# Nanobody mutations at the strand and helix surface of a STAS/SEC14 domain-containing protein

The nanobody covered a surface formed by the target's N-terminal strand, a nearby helix and adjoining strands and loops, where hydrophobic side chains lay beside acidic ones. The target was a STAS/SEC14 domain-containing protein from Anaerolineae, possibly a single domain of it. All structures and binding changes were computed, reflecting a predictive model's assessment of each variant's interface rather than any measurement.

Target sequence: MSTVVTILKNDAATLMYHPDTKIVHHVFHKGAHGKQFHEVLDAGLEVLQEFQATKWLSDDRLAGTLLQEDRDWIFNDWFPRVVAEGWKYWAWVLPRQVDSIKNAQETAHMWRPYGLKVMYFSYPEPALLWLAKQD

Starting nanobody (VHH): EVQLVESGGGLVQAGGSLRLSCAASGFTISNAGAYWYRQAPGKEREWVAAIRRSGTTNYADSVKGRFTISRDNSKNTVYLQMNSLKPEDTAVYYCNVLRRVAGGRAEEYWGQGTQVTVSS

Structure prediction before any mutation:
């Protein structure tokens, strides 16, 4: 059994760190916004910085639609900060919605300039395997 | 050799308080994230509280407002202050530490656990 450390857990989200593969890993259990949303992502940034990690798994299968303020914050404030700390590989397990791939493609202009290597997934297990193979 | 030793468990009546200690040796606790977990008989281990290296704390919803995690660097010890205890808090409590080592790697350590029993 591989080691996973739970960093933060509440009704909206669980944030984990995989020490052996250096993967920061969040799971949203439902939609989150404002302070709760920021707290999860900023805790993950702290972990990524502390252990010099480069890999992030976003499990958004049960995430809700972002409020405009949270969308603006994540792409204009959070993304640049995490990339500055060495983020390179993003495995995105997409929301379970009919148009999730189209929505991801429509938002790609907001994060593509940051130079991340991104892969989309339907389930977290292949995402973990893909991230484990990255340097 | 790195060791974590929990203490402070025992039998207490509902509504009472206990303070658990996790004494670290072989490294400095101020440079590490520390966590409390608990496991009741026949149940999965449950995350309870965290204090990150930064000092930021987080709590499981079931204990928020009743439990406080803290760190005393002069004693190289992490504490869990448990107030307003309920029979549902009965479990073995484990200290867990995630320590940064060379190259940005993480090492994880566990204590042996301390029993907390809350009677009605």
């Amino acid at each position: 059994m591989s080691t996973v450390v739970t960093i933060l857990k509440n009704d909206a989200a669980t944030l984990m760190y995989h020490p052996d593969t250096k993967i920061v890993h969040h799971v949203f259990h439902k939609g989150a916004h404002g302070k709760q949303f920021h707290e999860v992502l900023d805790a993950g940034l702290e972990v990524l910085q502390e252990f010099q990690a480069t890999k992030w798994l976003s499990d958004d299968r049960l995430a809700g639609t972002l409020l405009q303020e949270d969308r603006d914050w994540i792409f204009n404030d959070w993304f640049p900060r995490v990339v500055a700390e060495g983020w390179k590989y993003w495995a995105w397990v997409l929301p379970r919605q009919v148009d999730s791939i189209k929505n991801a493609q429509e938002t790609a202009h907001m994060w593509r300039p940051y130079g991340l290597k991104v892969m989309y997934f339907s389930y977290p297990e292949p995402a973990l395997l893909w991230l484990a193979k990255q340097d | 050799e790195v060791q974590l030793v929990e203490s402070g468990g025992g039998l207490v009546q509902a509504g009472g308080s206990l303070r658990l200690s996790c004494a670290a040796s072989g490294f400095t606790i101020s440079n590490a994230g520390a966590y409390w977990y608990r496991q009741a008989p026949g149940k999965e281990r449950e995350w309870v509280a965290a204090i990150r290296r930064s000092g930021t704390t987080n709590y499981a919803d079931s204990v928020k407002g009743r439990f406080t995690i803290s760190r005393d660097n002069s004693k190289n010890t992490v504490y869990l202050q448990m107030n307003s205890l309920k029979p549902e808090d009965t479990a073995v409590y484990y200290c867990n530490v995630l320590r940064r080592v060379a190259g940005g790697r993480a090492e994880e350590y566990w204590g042996q656990g301390t029993q907390v029993t809350v009677s009605s």

Numbering is sequential along each chain, not by an antibody scheme. Each candidate added nanobody mutations to the working design, the best so far, and was compared with it.

## The N-terminal strand and its neighbors

The first candidate carried A34V/Y35R in CDR1. Ala34 had no persistent target contact, while Tyr35 lay against the target's Val5 and Ile7. The modelled interface improved, and this became the working design. Val34 also made no lasting contact, Arg35 kept only Val5, and the binder's Leu98 gained the target's Tyr17. These small shifts neither explained the gain nor showed which mutation produced it.

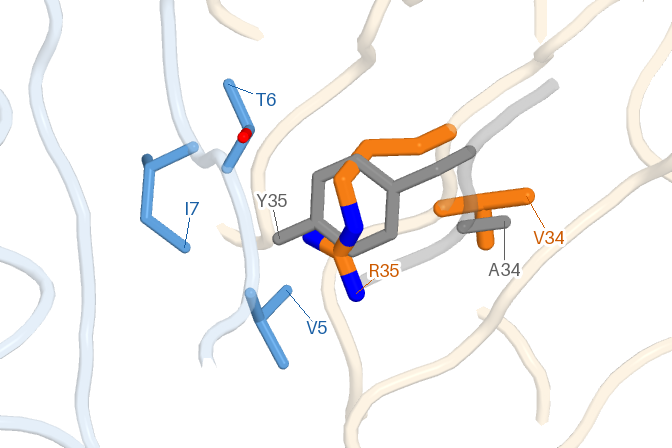
Y35R and A34V near target Val5, Thr6 and Ile7, with old side chains gray, new ones orange and target residues blue. Here and below, any dashes link polar atoms that lie close in one sampled model; the text counts only contacts that most of the models share.

Y59Q/L98A changed a CDR2 tyrosine that grazed the target's Lys9 and a CDR3 leucine that rested on its Val5, Tyr17 and Phe51. The calculation disfavored the pair. Gln59 remained peripheral, Ala98 reached only Val5, and hydrogen bonds to the target's Glu39 and Gln52 disappeared elsewhere. Alanine was probably too short to cover this hydrophobic patch.

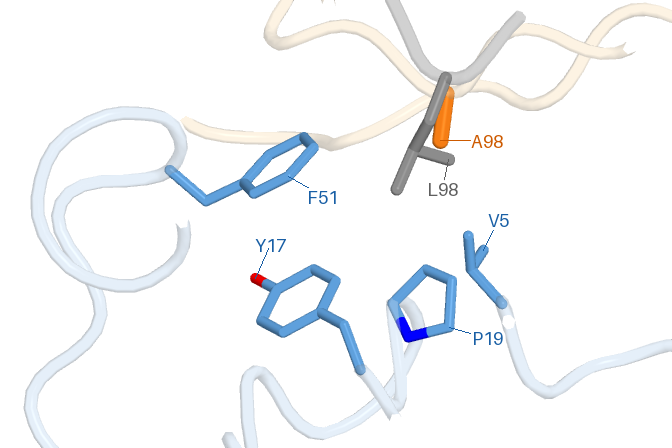
L98A beside target Val5, Tyr17, Pro19 and Phe51.

In CDR3, E108W replaced a glutamate that only brushed the target's Thr3 and Val5. The modelled interface deteriorated sharply. Trp108 spread over the target's Thr3, Val4, Val5 and Pro19, but the backbone hydrogen bond from the binder's Gly103 to the target's Lys22 was lost. The bulky ring may have gained its contacts by displacing the loop.

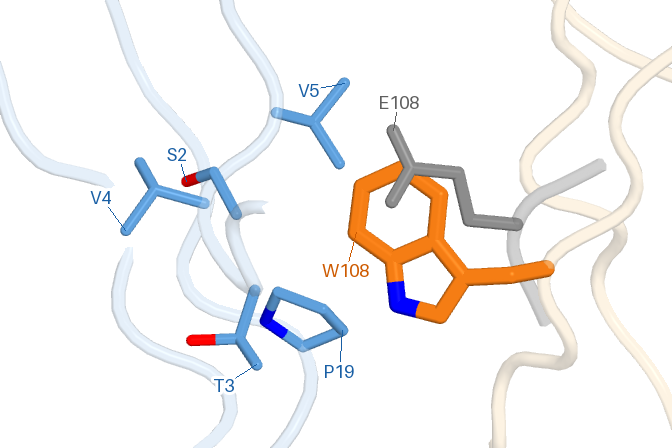
E108W with target Ser2, Thr3, Val4, Val5 and Pro19.

## CDR2 and the helix

A50W/R53D altered Ala50, marginally in contact with the target's Ile7, and Arg53, which lay along its Glu50. This candidate was a much poorer predicted binder. Trp50 reached the target's Ile7, Leu8 and Ala43, while Asp53 sat near its Glu46, which lost a hydrogen bond from the binder's Ser54. Binder contacts along the strand also shifted. Crowding, repulsion between carboxylates or both could have been responsible.

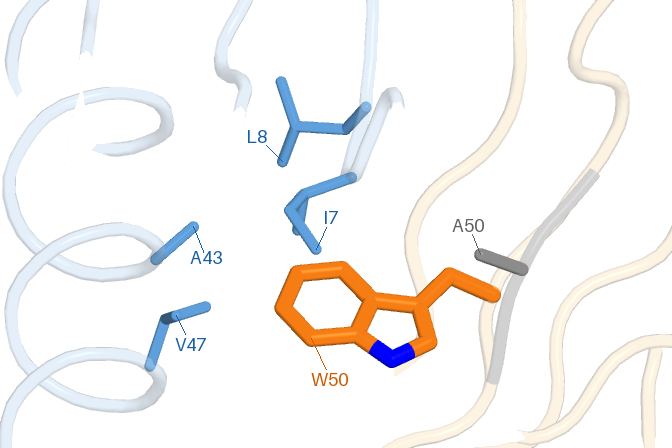
A50W among target Ile7, Leu8, Ala43 and Val47.

R53P alone changed the same arginine beside the target's Glu50. It was predicted to be tolerated, with essentially no change, and was not carried forward. Pro53 still leaned on Glu50, suggesting that this position did not need a positive charge.

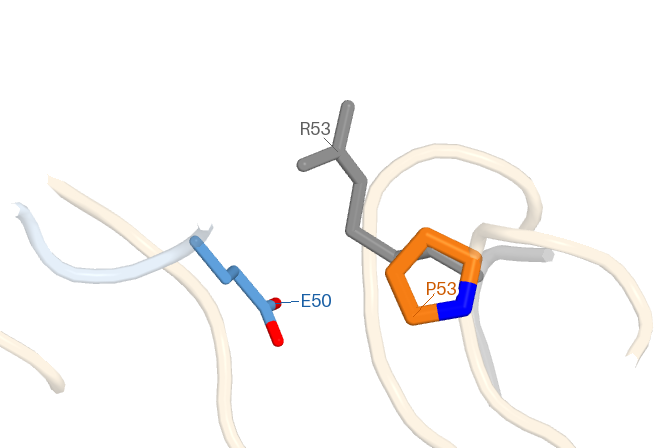
R53P next to target Glu50.

R53H/E108D paired another replacement of that arginine with a shortening of Glu108, on the fringe of the target's Thr3 and Val5. The combination was computed to be unfavorable. His53 maintained contact with the target's Glu50 and Asp108 settled against its Val5, so the contacts offered no clear explanation.

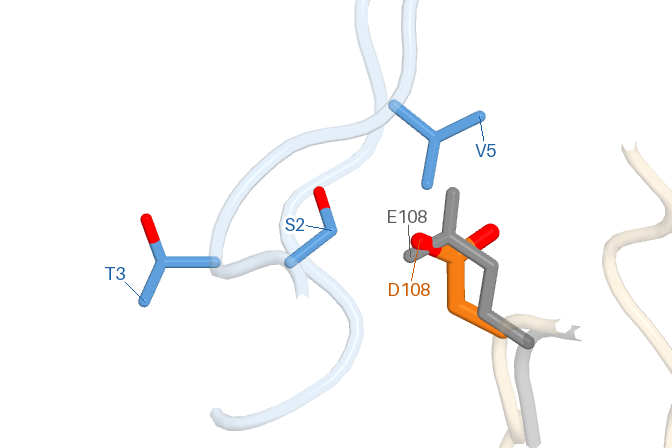
E108D near target Ser2, Thr3 and Val5.

## CDR3 and the end of the helix

R100H/G104T involved two hydrogen-bonding residues. Arg100 bonded to the backbone of the target's Glu50 and lay over Glu50 and Phe51, while the Gly104 backbone bonded to the target's Gln52. The modelled interface deteriorated. His100 retained only Phe51, Thr104 made glancing contacts, and the binder's Gly103 lost its bond to the target's Lys22. A branched residue may have been ill suited to a loop shape that glycine allowed.

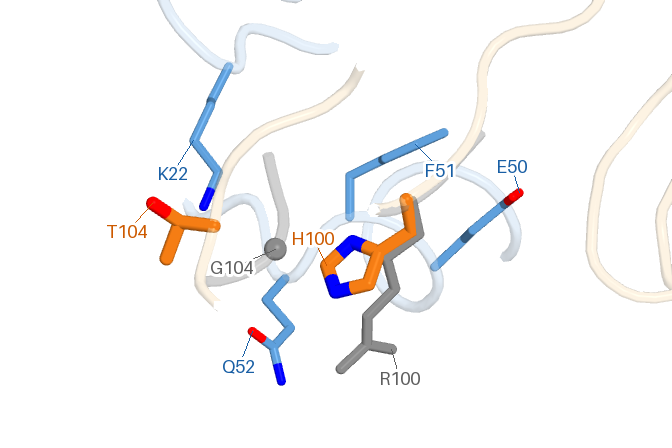
R100H and G104T with target Lys22, Glu50, Phe51 and Gln52.

A106P replaced an alanine resting on the target's Phe51. It was predicted to be severely damaging. Pro106 added the target's Pro19, and the binder's Arg105 formed a salt bridge with the target's Asp20, but Gly103 and Gly104 lost their backbone bonds to the target. Proline's constrained backbone probably reshaped the loop.

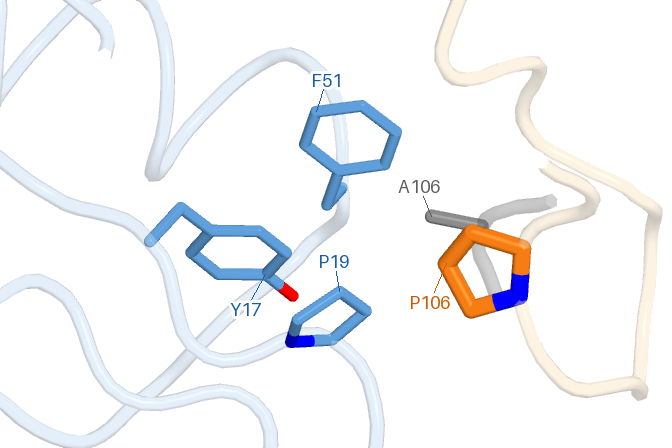
A106P facing target Tyr17, Pro19 and Phe51.

T57I/R100A changed a CDR2 threonine with no lasting target contact, together with the arginine spanning the target's Glu50 and Phe51. The calculation favored this candidate, which became the working design. Ile57 likewise made no persistent contact, Ala100 kept Phe51, and the hydrogen bonds to the target's Glu50 backbone and Gln52 were lost. Those bonds were apparently dispensable, although the contacts did not reveal the source of the gain.

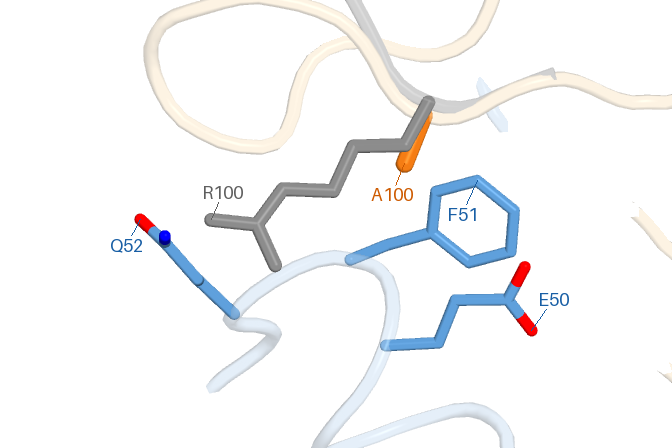
R100A beside target Glu50, Phe51 and Gln52.

G104Q added a side chain to a glycine that now only skimmed the target's Lys22, Phe51 and Gln52. The result was a poorer predicted binder. Gln104 hydrogen-bonded to Gln52 and, through its backbone, to Lys22, while the binder's Gly103 lost its own bond to Lys22. As with threonine, the loop geometry permitted by glycine may have been the more valuable feature.

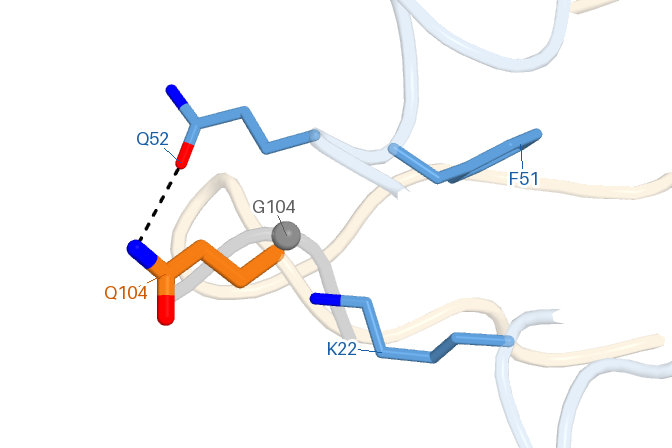
G104Q near target Lys22, Phe51 and Gln52.

## Across the strand and helix

R35D/A106T altered Arg35, against the target's Val5, and Ala106, against its Phe51. The pair was strongly disfavored by the calculation, and the nanobody could no longer be placed reliably on the target. No new contacts could therefore be assigned. A carboxylate by the hydrophobic strand and a polar branch by the aromatic ring were both plausible causes.

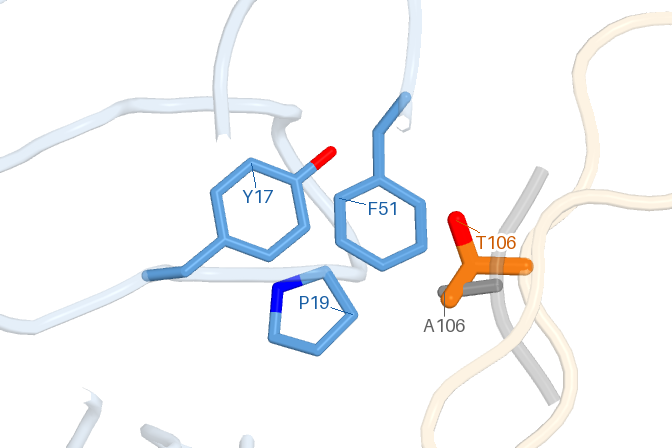
A106T with target Tyr17, Pro19 and Phe51.

R53N/S54D/N58Y changed much of CDR2. Arg53 adjoined the target's Glu50, Ser54 hydrogen-bonded to its Glu46, and Asn58 touched its Leu8 and bonded to its Glu39. The modelled interface deteriorated greatly. Asn53 bonded to Glu50 and Tyr58 kept only Leu8, while Asp54 put a negative charge close to Glu46. Exchanging a hydrogen bond for repulsion was a likely cost, though it was not isolated.

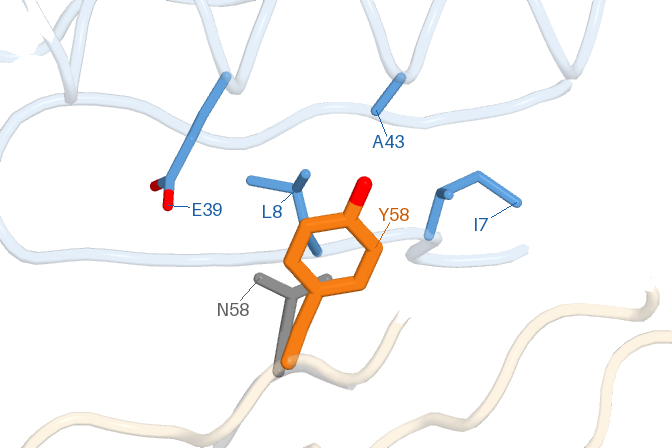
N58Y among target Ile7, Leu8, Glu39 and Ala43.

L98I/G103F modified the leucine on the target's Val5, Tyr17 and Phe51 and the glycine whose backbone bonded to its Lys22. This was computed to be highly unfavorable. Ile98 exchanged Tyr17 for the target's Pro19, Phe103 preserved the backbone bond, and the binder's Arg53 left the target's Glu50. Altered branching at 98 or bulk at 103 may have disturbed the fit.

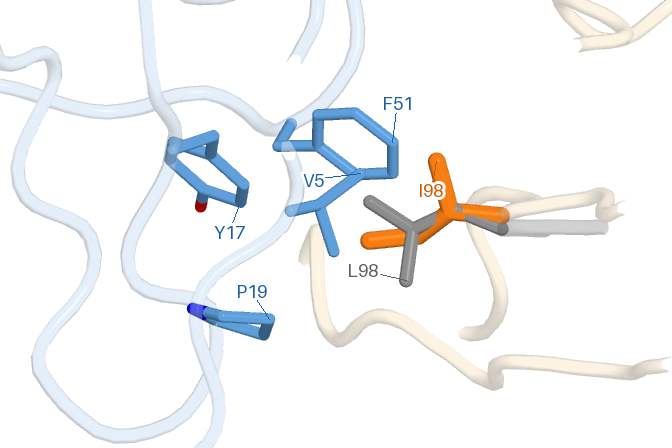
L98I beside target Val5, Tyr17, Pro19 and Phe51.

R35Y/A100K/R105L changed Arg35 on the target's Val5, Ala100 on its Phe51, and Arg105, which just grazed that ring. A much poorer predicted binder resulted. Tyr35 added the target's Ile7, Lys100 bonded to its Glu50 backbone, and Leu105 stayed peripheral. The binder's Gly104 regained its bond to the target's Gln52, but Gly103 lost the one to Lys22. A shift in CDR3 may have outweighed the added contacts.

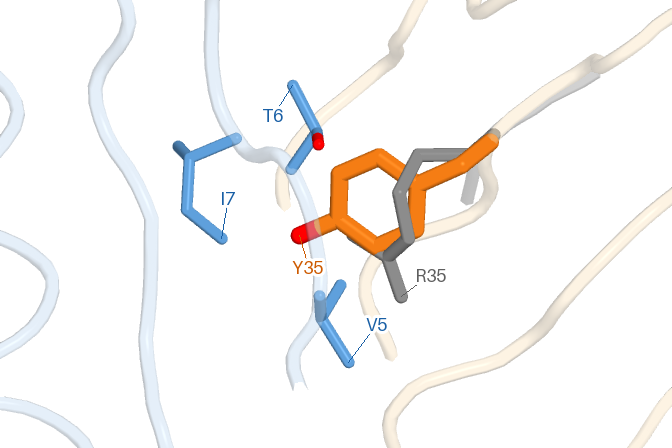
R35Y along target Val5, Thr6 and Ile7.

N58F alone replaced the asparagine that touched the target's Leu8 and hydrogen-bonded to its Glu39. It was predicted to be advantageous and entered the working design. Phe58 lay against the target's Leu8, Glu39 and Ala43, and the binder's Arg35 and Trp47 gained contact with the target's Ile7. Covering nonpolar surface between strand and helix probably repaid the lost bond. Tyrosine had been tried here only alongside other mutations, so the two rings could not be compared.

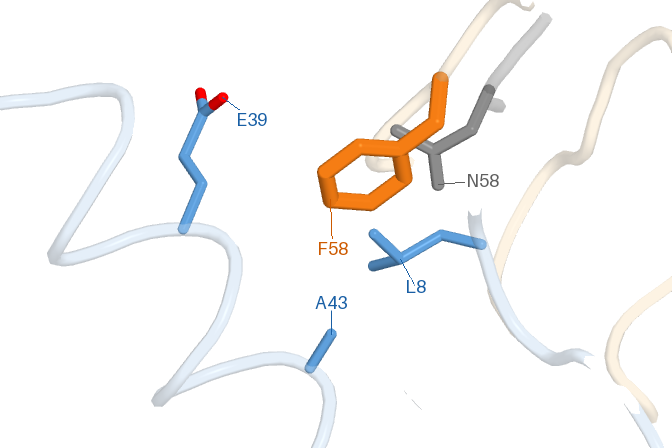
N58F with target Leu8, Glu39 and Ala43.

R35Y/R53P/N96R involved all three CDRs. Arg35 now rested on the target's Ile7, Arg53 formed a salt bridge with its Glu50, and Asn96 lightly touched its Val5. The modelled interface improved, and all three mutations were carried forward. Tyr35 covered the target's Val5, Thr6 and Ile7, Pro53 stayed against Glu50, and Arg96 lay on Val5 and hydrogen-bonded to the target's Val4 backbone. The binder's Phe58 also reached Ile7, while Glu108 released the target's N-terminus. Fuller engagement of the strand was a plausible reason, but no single mutation could be credited.

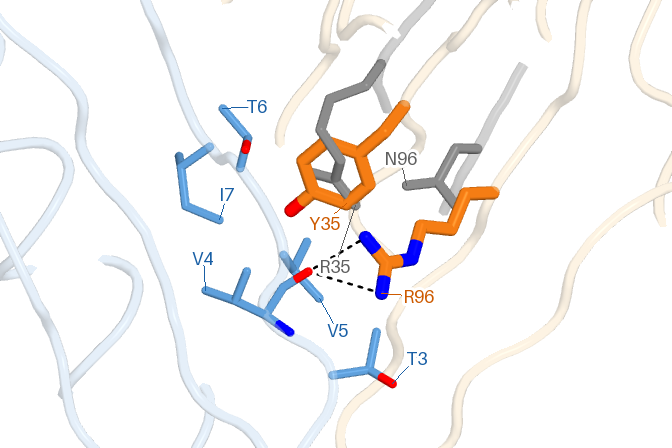
R35Y and N96R along target Thr3, Val4, Val5, Thr6 and Ile7.

P53R/I57T restored the starting residues in place of Pro53, against the target's Glu50, and Ile57, which had no regular target contact. The calculation disfavored the reversion. Arg53 touched Glu50, Thr57 made no lasting contact, and the binder's Phe58 lost the target's Ile7. Since proline and arginine had earlier been interchangeable, Ile57 may have helped to position CDR2, although it was never tested alone.

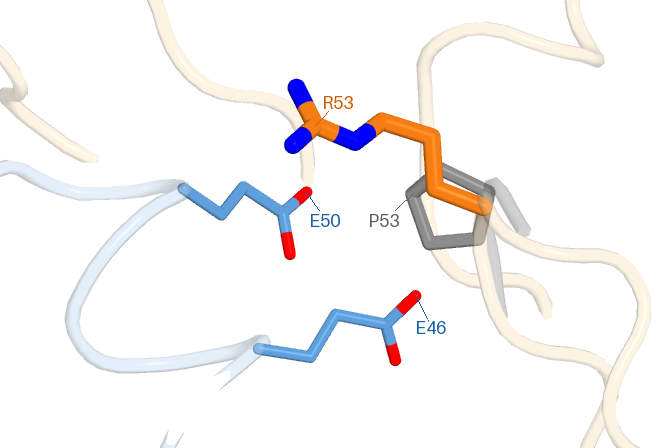
P53R near target Glu46 and Glu50.

Y35F/R105L removed the hydroxyl from the tyrosine covering the target's Val5, Thr6 and Ile7, and replaced the arginine at the margin of its Phe51. The pair was predicted to be damaging. Phe35 lost Thr6, and Leu105 remained marginal. Hydrogen bonds from the binder's Tyr37 and Arg96 to the target's Thr6 and Val4 backbones also disappeared. The hydroxyl may have helped to align the strand contacts, but R105L could also have contributed.

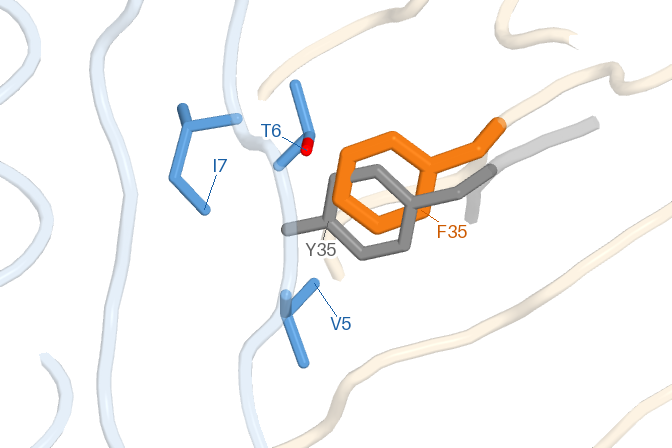
Y35F beside target Val5, Thr6 and Ile7.

## The complete interface

The best design carried A34V/R53P/T57I/N58F/N96R/R100A, with position 35 back at its original tyrosine. It was a far better predicted binder than the start, and its interface was modelled with confidence.

Final nanobody: EVQLVESGGGLVQAGGSLRLSCAASGFTISNAGVYWYRQAPGKEREWVAAIRPSGTIFYADSVKGRFTISRDNSKNTVYLQMNSLKPEDTAVYYCRVLRAVAGGRAEEYWGQGTQVTVSS

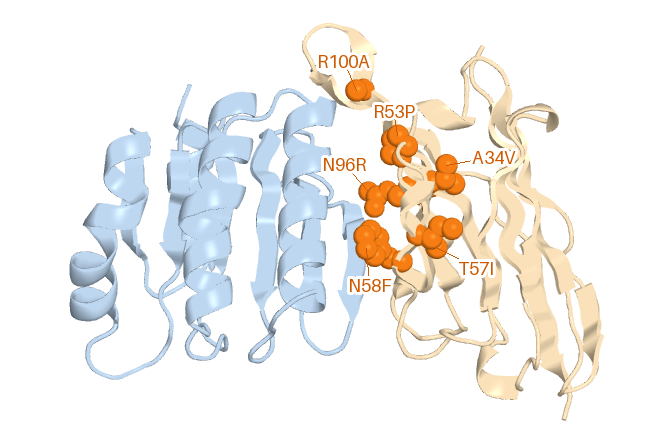
The final complex, with the target pale blue, the binder pale orange and side chains differing from the start shown as orange spheres.

Along the target's N-terminal strand, the predictions favored nonpolar cover combined with hydrogen bonds to the backbone. The binder's Tyr35 and Trp47 covered the target's Val5 to Lys9, framework Tyr37 and Trp47 (neither varied) bonded to Thr6, and Arg96 bonded to Val4. Phenylalanine at binder position 58, bridging the target's Ile7, Leu8 and Ala43, gave the only gain traced to a single mutation.

Around the target's Tyr17, Pro19 and Phe51, the preferred arrangement was leucine at binder position 98, alanines at 100 and 106, and glycines at 103 and 104. Every candidate seen to lose the bond from Gly103 to the target's Lys22 was disfavored. The target's Glu46 and Glu50 were matched by the binder's Arg52 and Ser54, with proline sufficient at 53.

The calculations argued against tryptophan at binder position 108, proline at 106 and glutamine at 104, even though each added contacts. Less directly, since they came with other mutations, aspartates near the target's acidic helix or hydrophobic strand also appeared best avoided.